User: The target is the bacterial large ribosomal subunit protein bL25: MTERVLTAWVRSCQEIGTRPSRRLRRQGFIPAVVYGKSVPNGNLPIKLDASEVRKVLGPTIPELKIPVRLRVHMGDDVLEFDTVLQEVQWDPMRLDYRHLDFFVPAIAEEKAQPEELAPAA
The starting design is a 69-residue minibinder: NEREEIKERLEDIHDELFQIFEKIAVLIMELYRNNPGITEEEYLEMRDELSSADKGISDLYYSLMRALQ

Predicted structure:
């Protein structure tokens, strides 16, 4: 049922800012943010493995706000968010992702059991 | 050379502008969290306006970088 799952890590204080973000990209990470009312402090700066992002999101920018489940490592905890990929920043000179914005809607309804009725055949 | 120096200065400015947009995004989220009268839809409209401005500046940056090749 879940189609896209990505693993992320919370960025430390030393990993936030202009120069640290550029350094993260050189190291094969993509800086990102997950945000929403239910997110700690409303905004949680994270990083993702660039190879995994390309594998999961594809070699071209998704144009639609697609659902992505994030597994975010925060110290000893793993937080899971059902997000929408709200914005993608693409670097057309490096042909890679520059930054990702993941939004957590205020209402995450339970997946009701089994109401994915196939269209009536 | 002079052209390469200008390109590096533009890259720095682009990255600085991104940090400013990120700070604005944090403030918009603070407004949303602290004001029950703001709906999620209204919040997302504010983020869309911010994102559009950010995209416009990035498009300009990449056009300038291509011209300096």
């Amino acid at each position: 049922m879940t189609e896209r799952v990505l693993t992320a890590w919370v960025r430390s204080c030393q990993e936030i800012g202009t120069r640290p973000s550029r350094r993260l990209r050189r190291q094969g990470f993509i800086p990102a943010v997950v945000y929403g009312k239910s997110v700690p402090n409303g905004n949680l700066p994270i990083k993702l493995d660039a190879s995994e992002v390309r594998k999961v999101l594809g070699p071209t920018i998704p144009e639609l706000k697609i659902p992505v489940r994030l597994r975010v490592h925060m110290g000893d905890d793993v937080l899971e968010f059902d997000t929408v990929l709200q914005e993608v920043q693409w670097d057309p000179m490096r042909l890679d992702y520059r930054h990702l914005d993941f939004f957590v809607p205020a209402i995450a309804e339970e997946k009701a059991q089994p109401e994915e009725l196939a269209p009536a055949a | 050379n002079e052209r390469e120096e200008i390109k590096e200065r533009l890259e720095d400015i682009h990255d600085e502008l991104f940090q400013i947009f990120e700070k604005i995004a944090v403030l918009i989220m603070e407004l949303y969290r602290n004001n029950p009268g703001i709906t999620e839809e209204e919040y997302l409209e504010m983020r869309d306006e911010l994102s559009s401005a950010d995209k416009g500046i990035s498009d300009l940056y990449y056009s300038l970088m291509r011209a300096l090749q």
How does it sit?

Model: All structures and binding effects here are predictions from computer-generated interfaces, not measurements. Both binder helices meet the target. On the first, D12 and D15 form salt bridges with target R22, F18 rests against Q89 and H99, and M29, Y32 and R33 cover the target's Y35 to N43 stretch. On the second, E40, Y43 and L44 gather around target F103, R47 pairs with D101, and Y62 and M65 lie against the loop carrying M93.

User: I'm curious whether E22L leaves the target bound more firmly than the starting design does.

Model: No, far less firmly, by prediction. Binder E22, on the first helix, only grazes target R11 and H99, yet the leucine variant has no reliable placement. Such light contacts don't explain the loss.

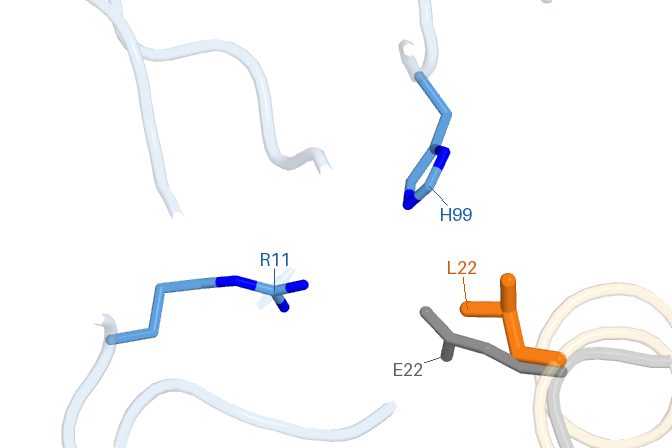
E22L is overlaid on the earlier pose near target R11 and H99, with the old side chain gray, the new one orange and target residues blue. Throughout, dashed lines are the polar contacts of just the one model drawn; the text follows the consensus of the predictions, so the two can differ.

User: What consequence does M29N/Y32D have for binding?

Model: Predicted binding becomes much weaker. Binder M29 lies across target Y35, G36, G42 and N43, and Y32 leans on K37. With shorter, polar side chains, no dependable arrangement emerges. Lost nonpolar surface may be responsible, though neither replacement can be singled out.

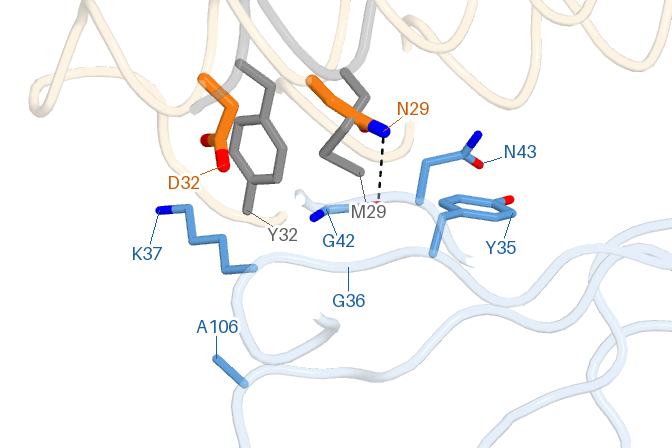
M29N/Y32D is shown with target Y35, G36, K37, G42 and N43.

User: Is binding better after Y32H alone, or not?

Model: It's predicted to be worse. Histidine loses the tyrosine's contact with target K37 and finds no steady substitute. The larger ring probably suits the lysine's long hydrocarbon stem better.

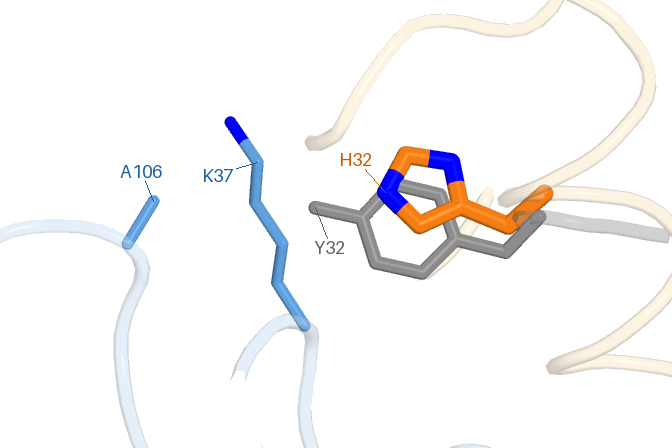
Y32H is shown with target K37 and A106.

User: Is binding diminished in the E40A variant?

Model: Yes, modelled binding is diminished. Binder E40 touches target F103 and P105 and hydrogen-bonds to the backbone of A106. Alanine keeps none of this, and a new salt bridge from binder E22 to target R11 apparently cannot compensate.

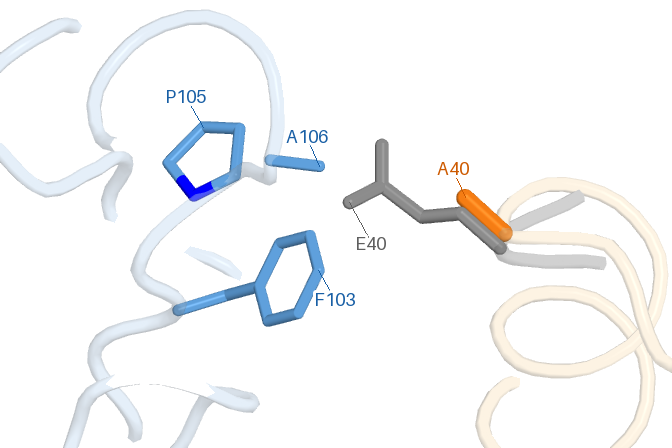
E40A is shown with target F103, P105 and A106.

User: Does R33I/R47G leave the target bound more firmly?

Model: No, it's expected to bind far less firmly. Binder R33 lines target K37, N41 and G42, hydrogen-bonding to the N41 backbone, while R47 engages Y35 and D101. Neither new residue offers those side-chain bonds, and glycine can loosen a helix. The variant cannot be placed with confidence, and either replacement could be responsible.

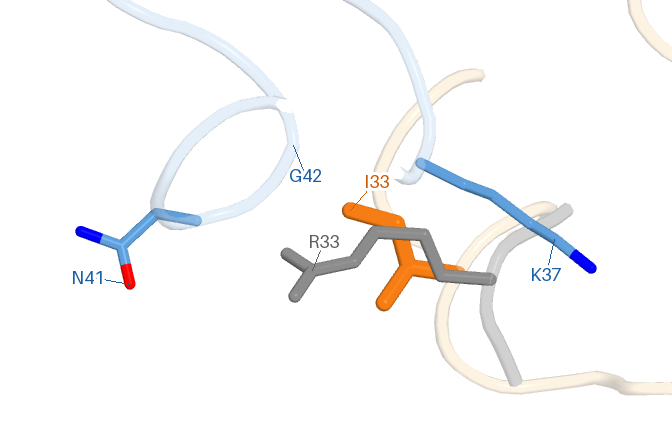
R33I is shown with target K37, N41 and G42.

User: What does D54W do to binding?

Model: Computed binding becomes stronger. Binder D54, on the second helix, hydrogen-bonds to target Q89 but sits near E87, another negative charge. Tryptophan rests against Q89 instead, so relieved repulsion and added surface may both help. The working design now carries D54W.

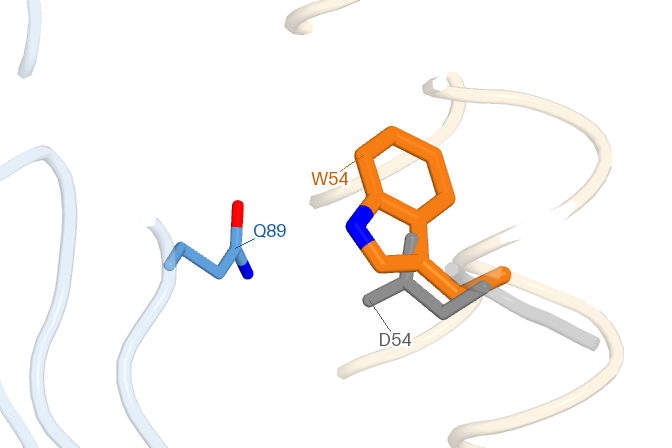
D54W is shown with target Q89.

User: Is binding better after M29R/Y32R, or not?

Model: It's much worse in the prediction, with no trustworthy fit to the target. Binder M29 and Y32 cover target Y35, G36, G42 and K37, and positive charges may be unwelcome beside that lysine.

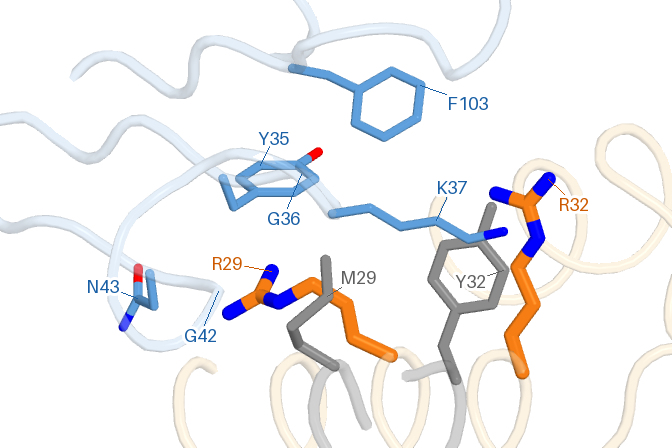
M29R/Y32R is shown with target Y35, G36, K37, G42 and N43.

User: Is binding diminished with H14F/F21K?

Model: No, the prediction is that it's enhanced. On the first helix, position 14 only brushes target R98 with either side chain. Binder F21 has no consistent partner, whereas K21 forms a salt bridge with target E87, as R47 now does too. Meanwhile, binder E22 loses a hydrogen bond to target H99 and sits near D101, and W54 loses its packing against Q89. Charge pairing plausibly drives the gain, but this trial doesn't isolate it. Both replacements join the working design.

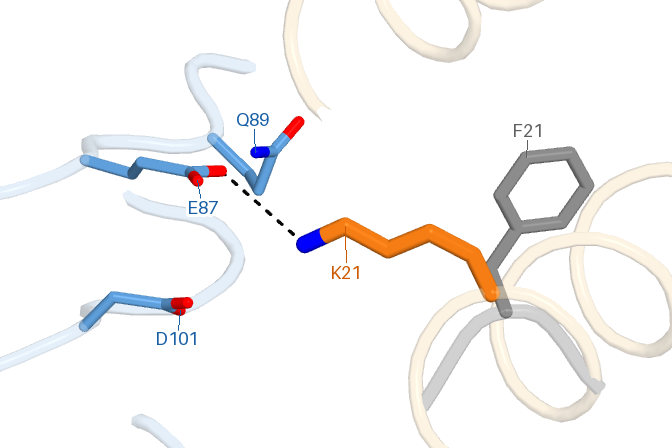
F21K is shown with target E87, Q89 and D101.

User: I'd appreciate your insight on whether Y32Q/Q69I holds the target more firmly than the working design.

Model: No, far less firmly, as modelled. Binder Q32 still touches target K37, while I69, at the binder's tail, loses the glutamine's contact with M93. That lost contact or the missing aromatic ring could matter, but their effects can't be separated.

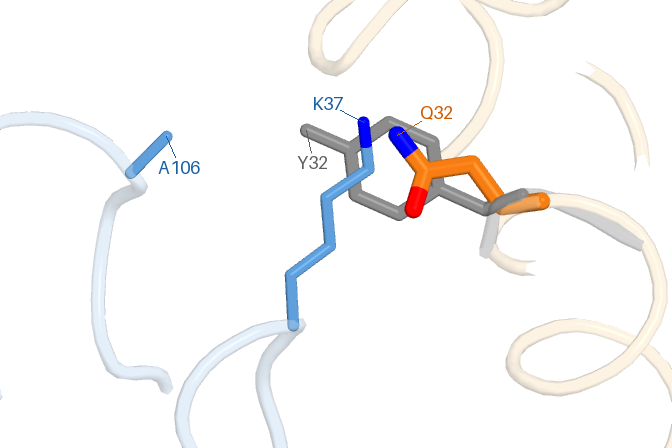
Y32Q is shown with target K37 and A106.

User: What consequence does R47K/Y62F have?

Model: Essentially none; predicted binding is about the same. Binder K47 keeps the contacts with target Y35 and D101 but drops the bridge to E87. F62 meets target D91, P92 and M93 as tyrosine does, suggesting the hydroxyl is dispensable. The working design stays as it is.

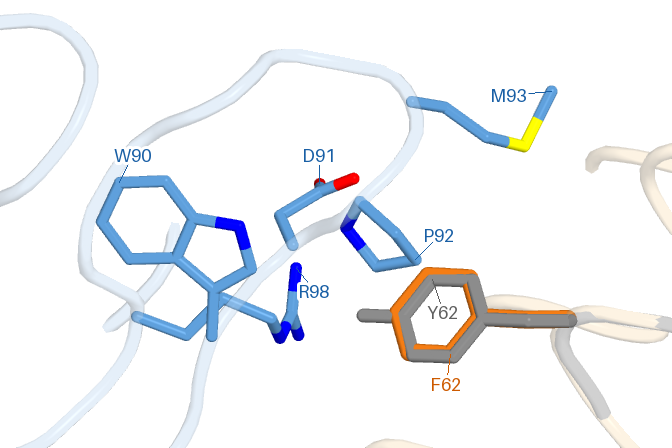
Y62F is shown with target W90, D91, P92, M93 and R98.

User: Is binding better after F18V, or not?

Model: Not better; it's computed to be roughly unchanged. The smaller valine keeps target H99 but loses Q89. Other contacts shift, perhaps evening things out: binder D15 gains target R25 and binder A25 gains Y35, while E11 loses target R22 and M29 loses N43. The working design retains F18.

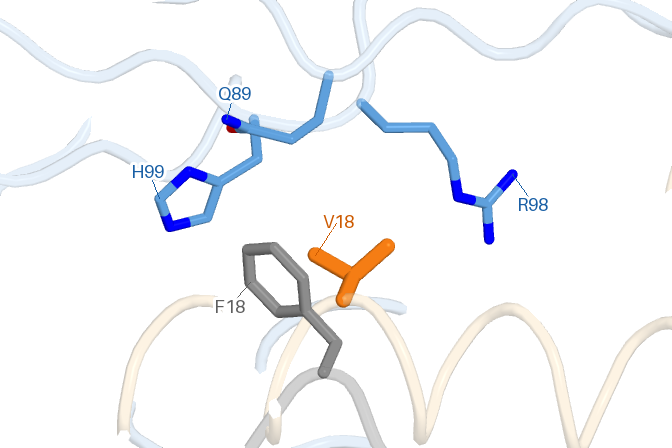
F18V is shown with target Q89, R98 and H99.

User: Is binding diminished in the Y62R variant?

Model: Yes, greatly, according to the prediction. Binder Y62 spreads over target D91, P92 and M93, whereas arginine only skims P92 and forms no bridge to D91. Binder E11 also loses target R22. Alongside the phenylalanine result, this suggests the loop favors an aromatic ring.

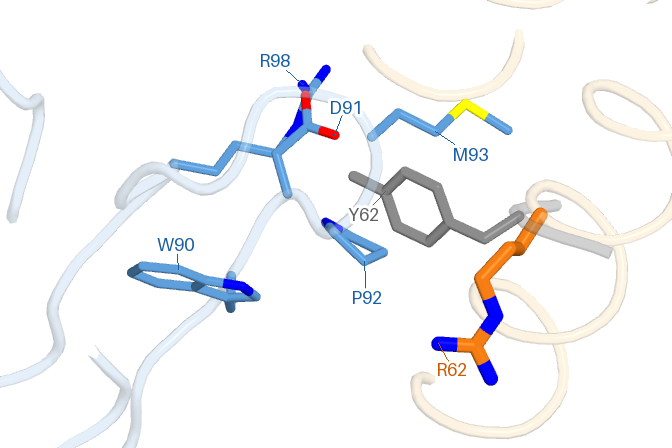
Y62R is shown with target W90, D91, P92, M93 and R98.

User: Does F14W/M29E leave the target bound more firmly?

Model: No, the expected hold is far weaker. Binder W14 still only grazes target R98, while E29 keeps just G42 of the methionine's partners. Binder V26 loses target N43, and R33 trades N41 for a bond to the K37 backbone, though W54 regains Q89. A charge on the Y35 patch is the likelier cause, but it isn't isolated.

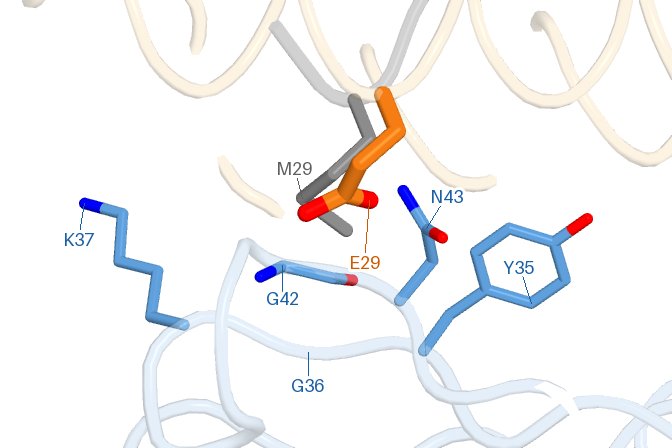
M29E is shown with target Y35, G36, K37, G42 and N43.

User: What does M29H/M65W do to binding?

Model: Modelled binding becomes much weaker. Binder H29 keeps target Y35, G36 and G42, even hydrogen-bonding to the G42 backbone, but both it and V26 lose N43, and R33 loses K37. Binder W65 touches target M93 as methionine does. Histidine may fit less well than flexible methionine, though the bulky tryptophan could contribute.

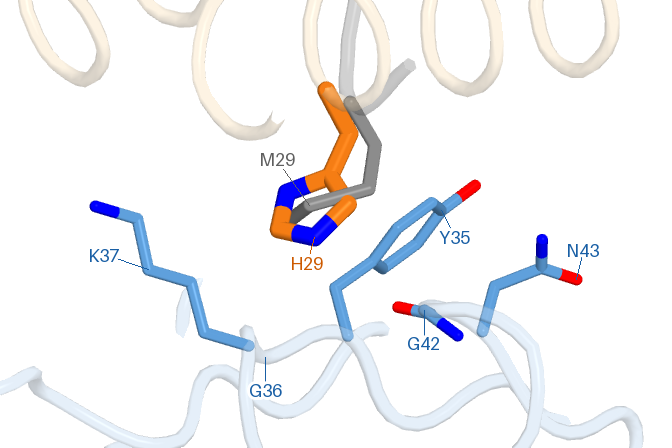
M29H is shown with target Y35, G36, K37, G42 and N43.

User: Is binding better after E22L in the current working design, or not?

Model: Better, yes, by prediction. Binder E22 now sits near the like charge of target D101. Leucine removes that pairing and lightly touches Y35 and H99, although binder E11 loses target R22. The same replacement fares far worse in the starting design, so its value seems to depend on its surroundings, perhaps the neighboring K21. The working design takes E22L.

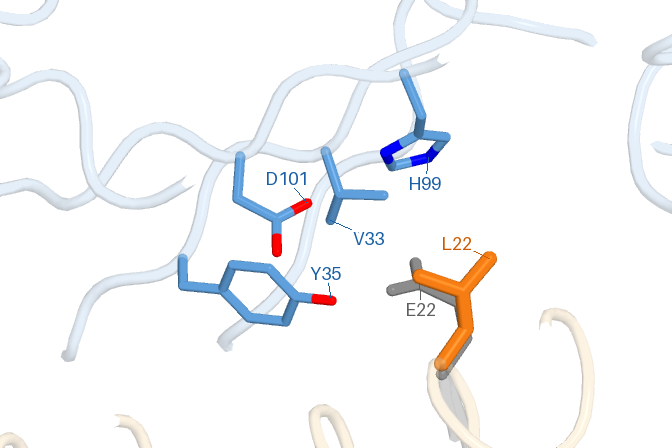
E22L is shown with target V33, Y35, H99 and D101.

User: Is binding diminished with P36V/Y43N?

Model: Yes, sharply, in the prediction, and the variant's position on the target is uncertain. Binder P36, in the loop between helices, has no lasting target contact, while Y43 rests against target F103. Losing the proline could alter the turn, and asparagine lacks the ring; either might matter.

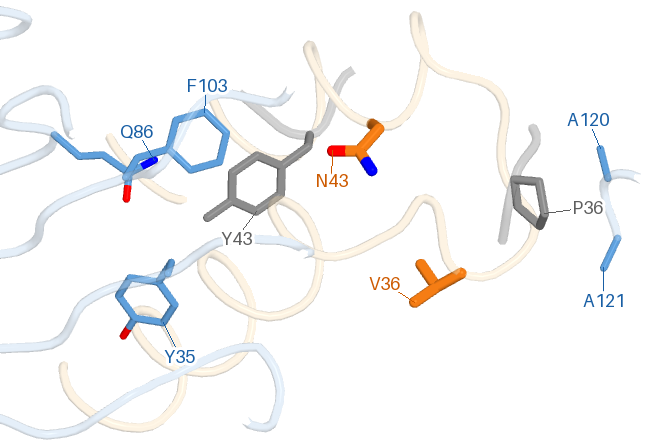
P36V/Y43N is overlaid on the earlier pose, with target Y35, Q86 and F103.

User: Which design comes out best, and what does this target want?

Model: The best carries H14F/F21K/E22L/D54W and is predicted to bind far better than the start, with a confidently modelled interface: NEREEIKERLEDIFDELFQIKLKIAVLIMELYRNNPGITEEEYLEMRDELSSAWKGISDLYYSLMRALQ

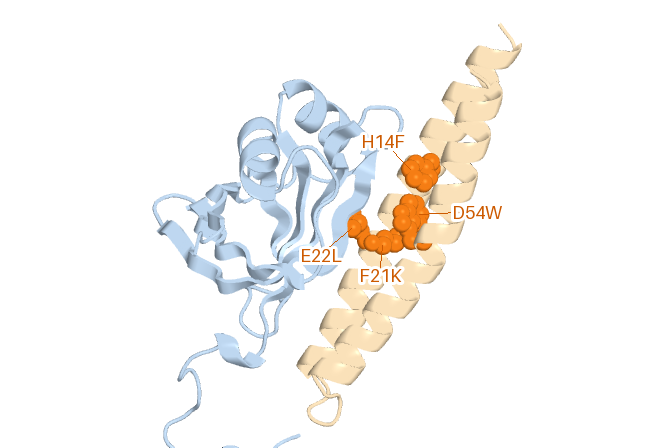
The final complex shows the target in pale blue, the binder in pale orange and the changed side chains as orange spheres.

The predictions favor matching the target's charges. Binder K21 and R47 face target E87 and D101, while D12 and D15, never varied here, face target R22. Near the acidic patch, tryptophan is favored over aspartate at binder position 54, and leucine over glutamate at 22, though only with the other retained replacements present.

They also favor keeping binder M29 across target Y35, Y32 against K37, E40 reaching the A106 backbone, and an aromatic ring at 62 over the D91 to M93 loop. Binder R33 and Y43 look worth preserving, although each is changed only in a pair. Position 18 tolerates valine, and 47 tolerates lysine alongside Y62F. Avoid alanine at 40, arginine at 62 and histidine at 32, and be wary of polar or charged residues at 29, where every such variant, always with another replacement, is predicted to bind far worse.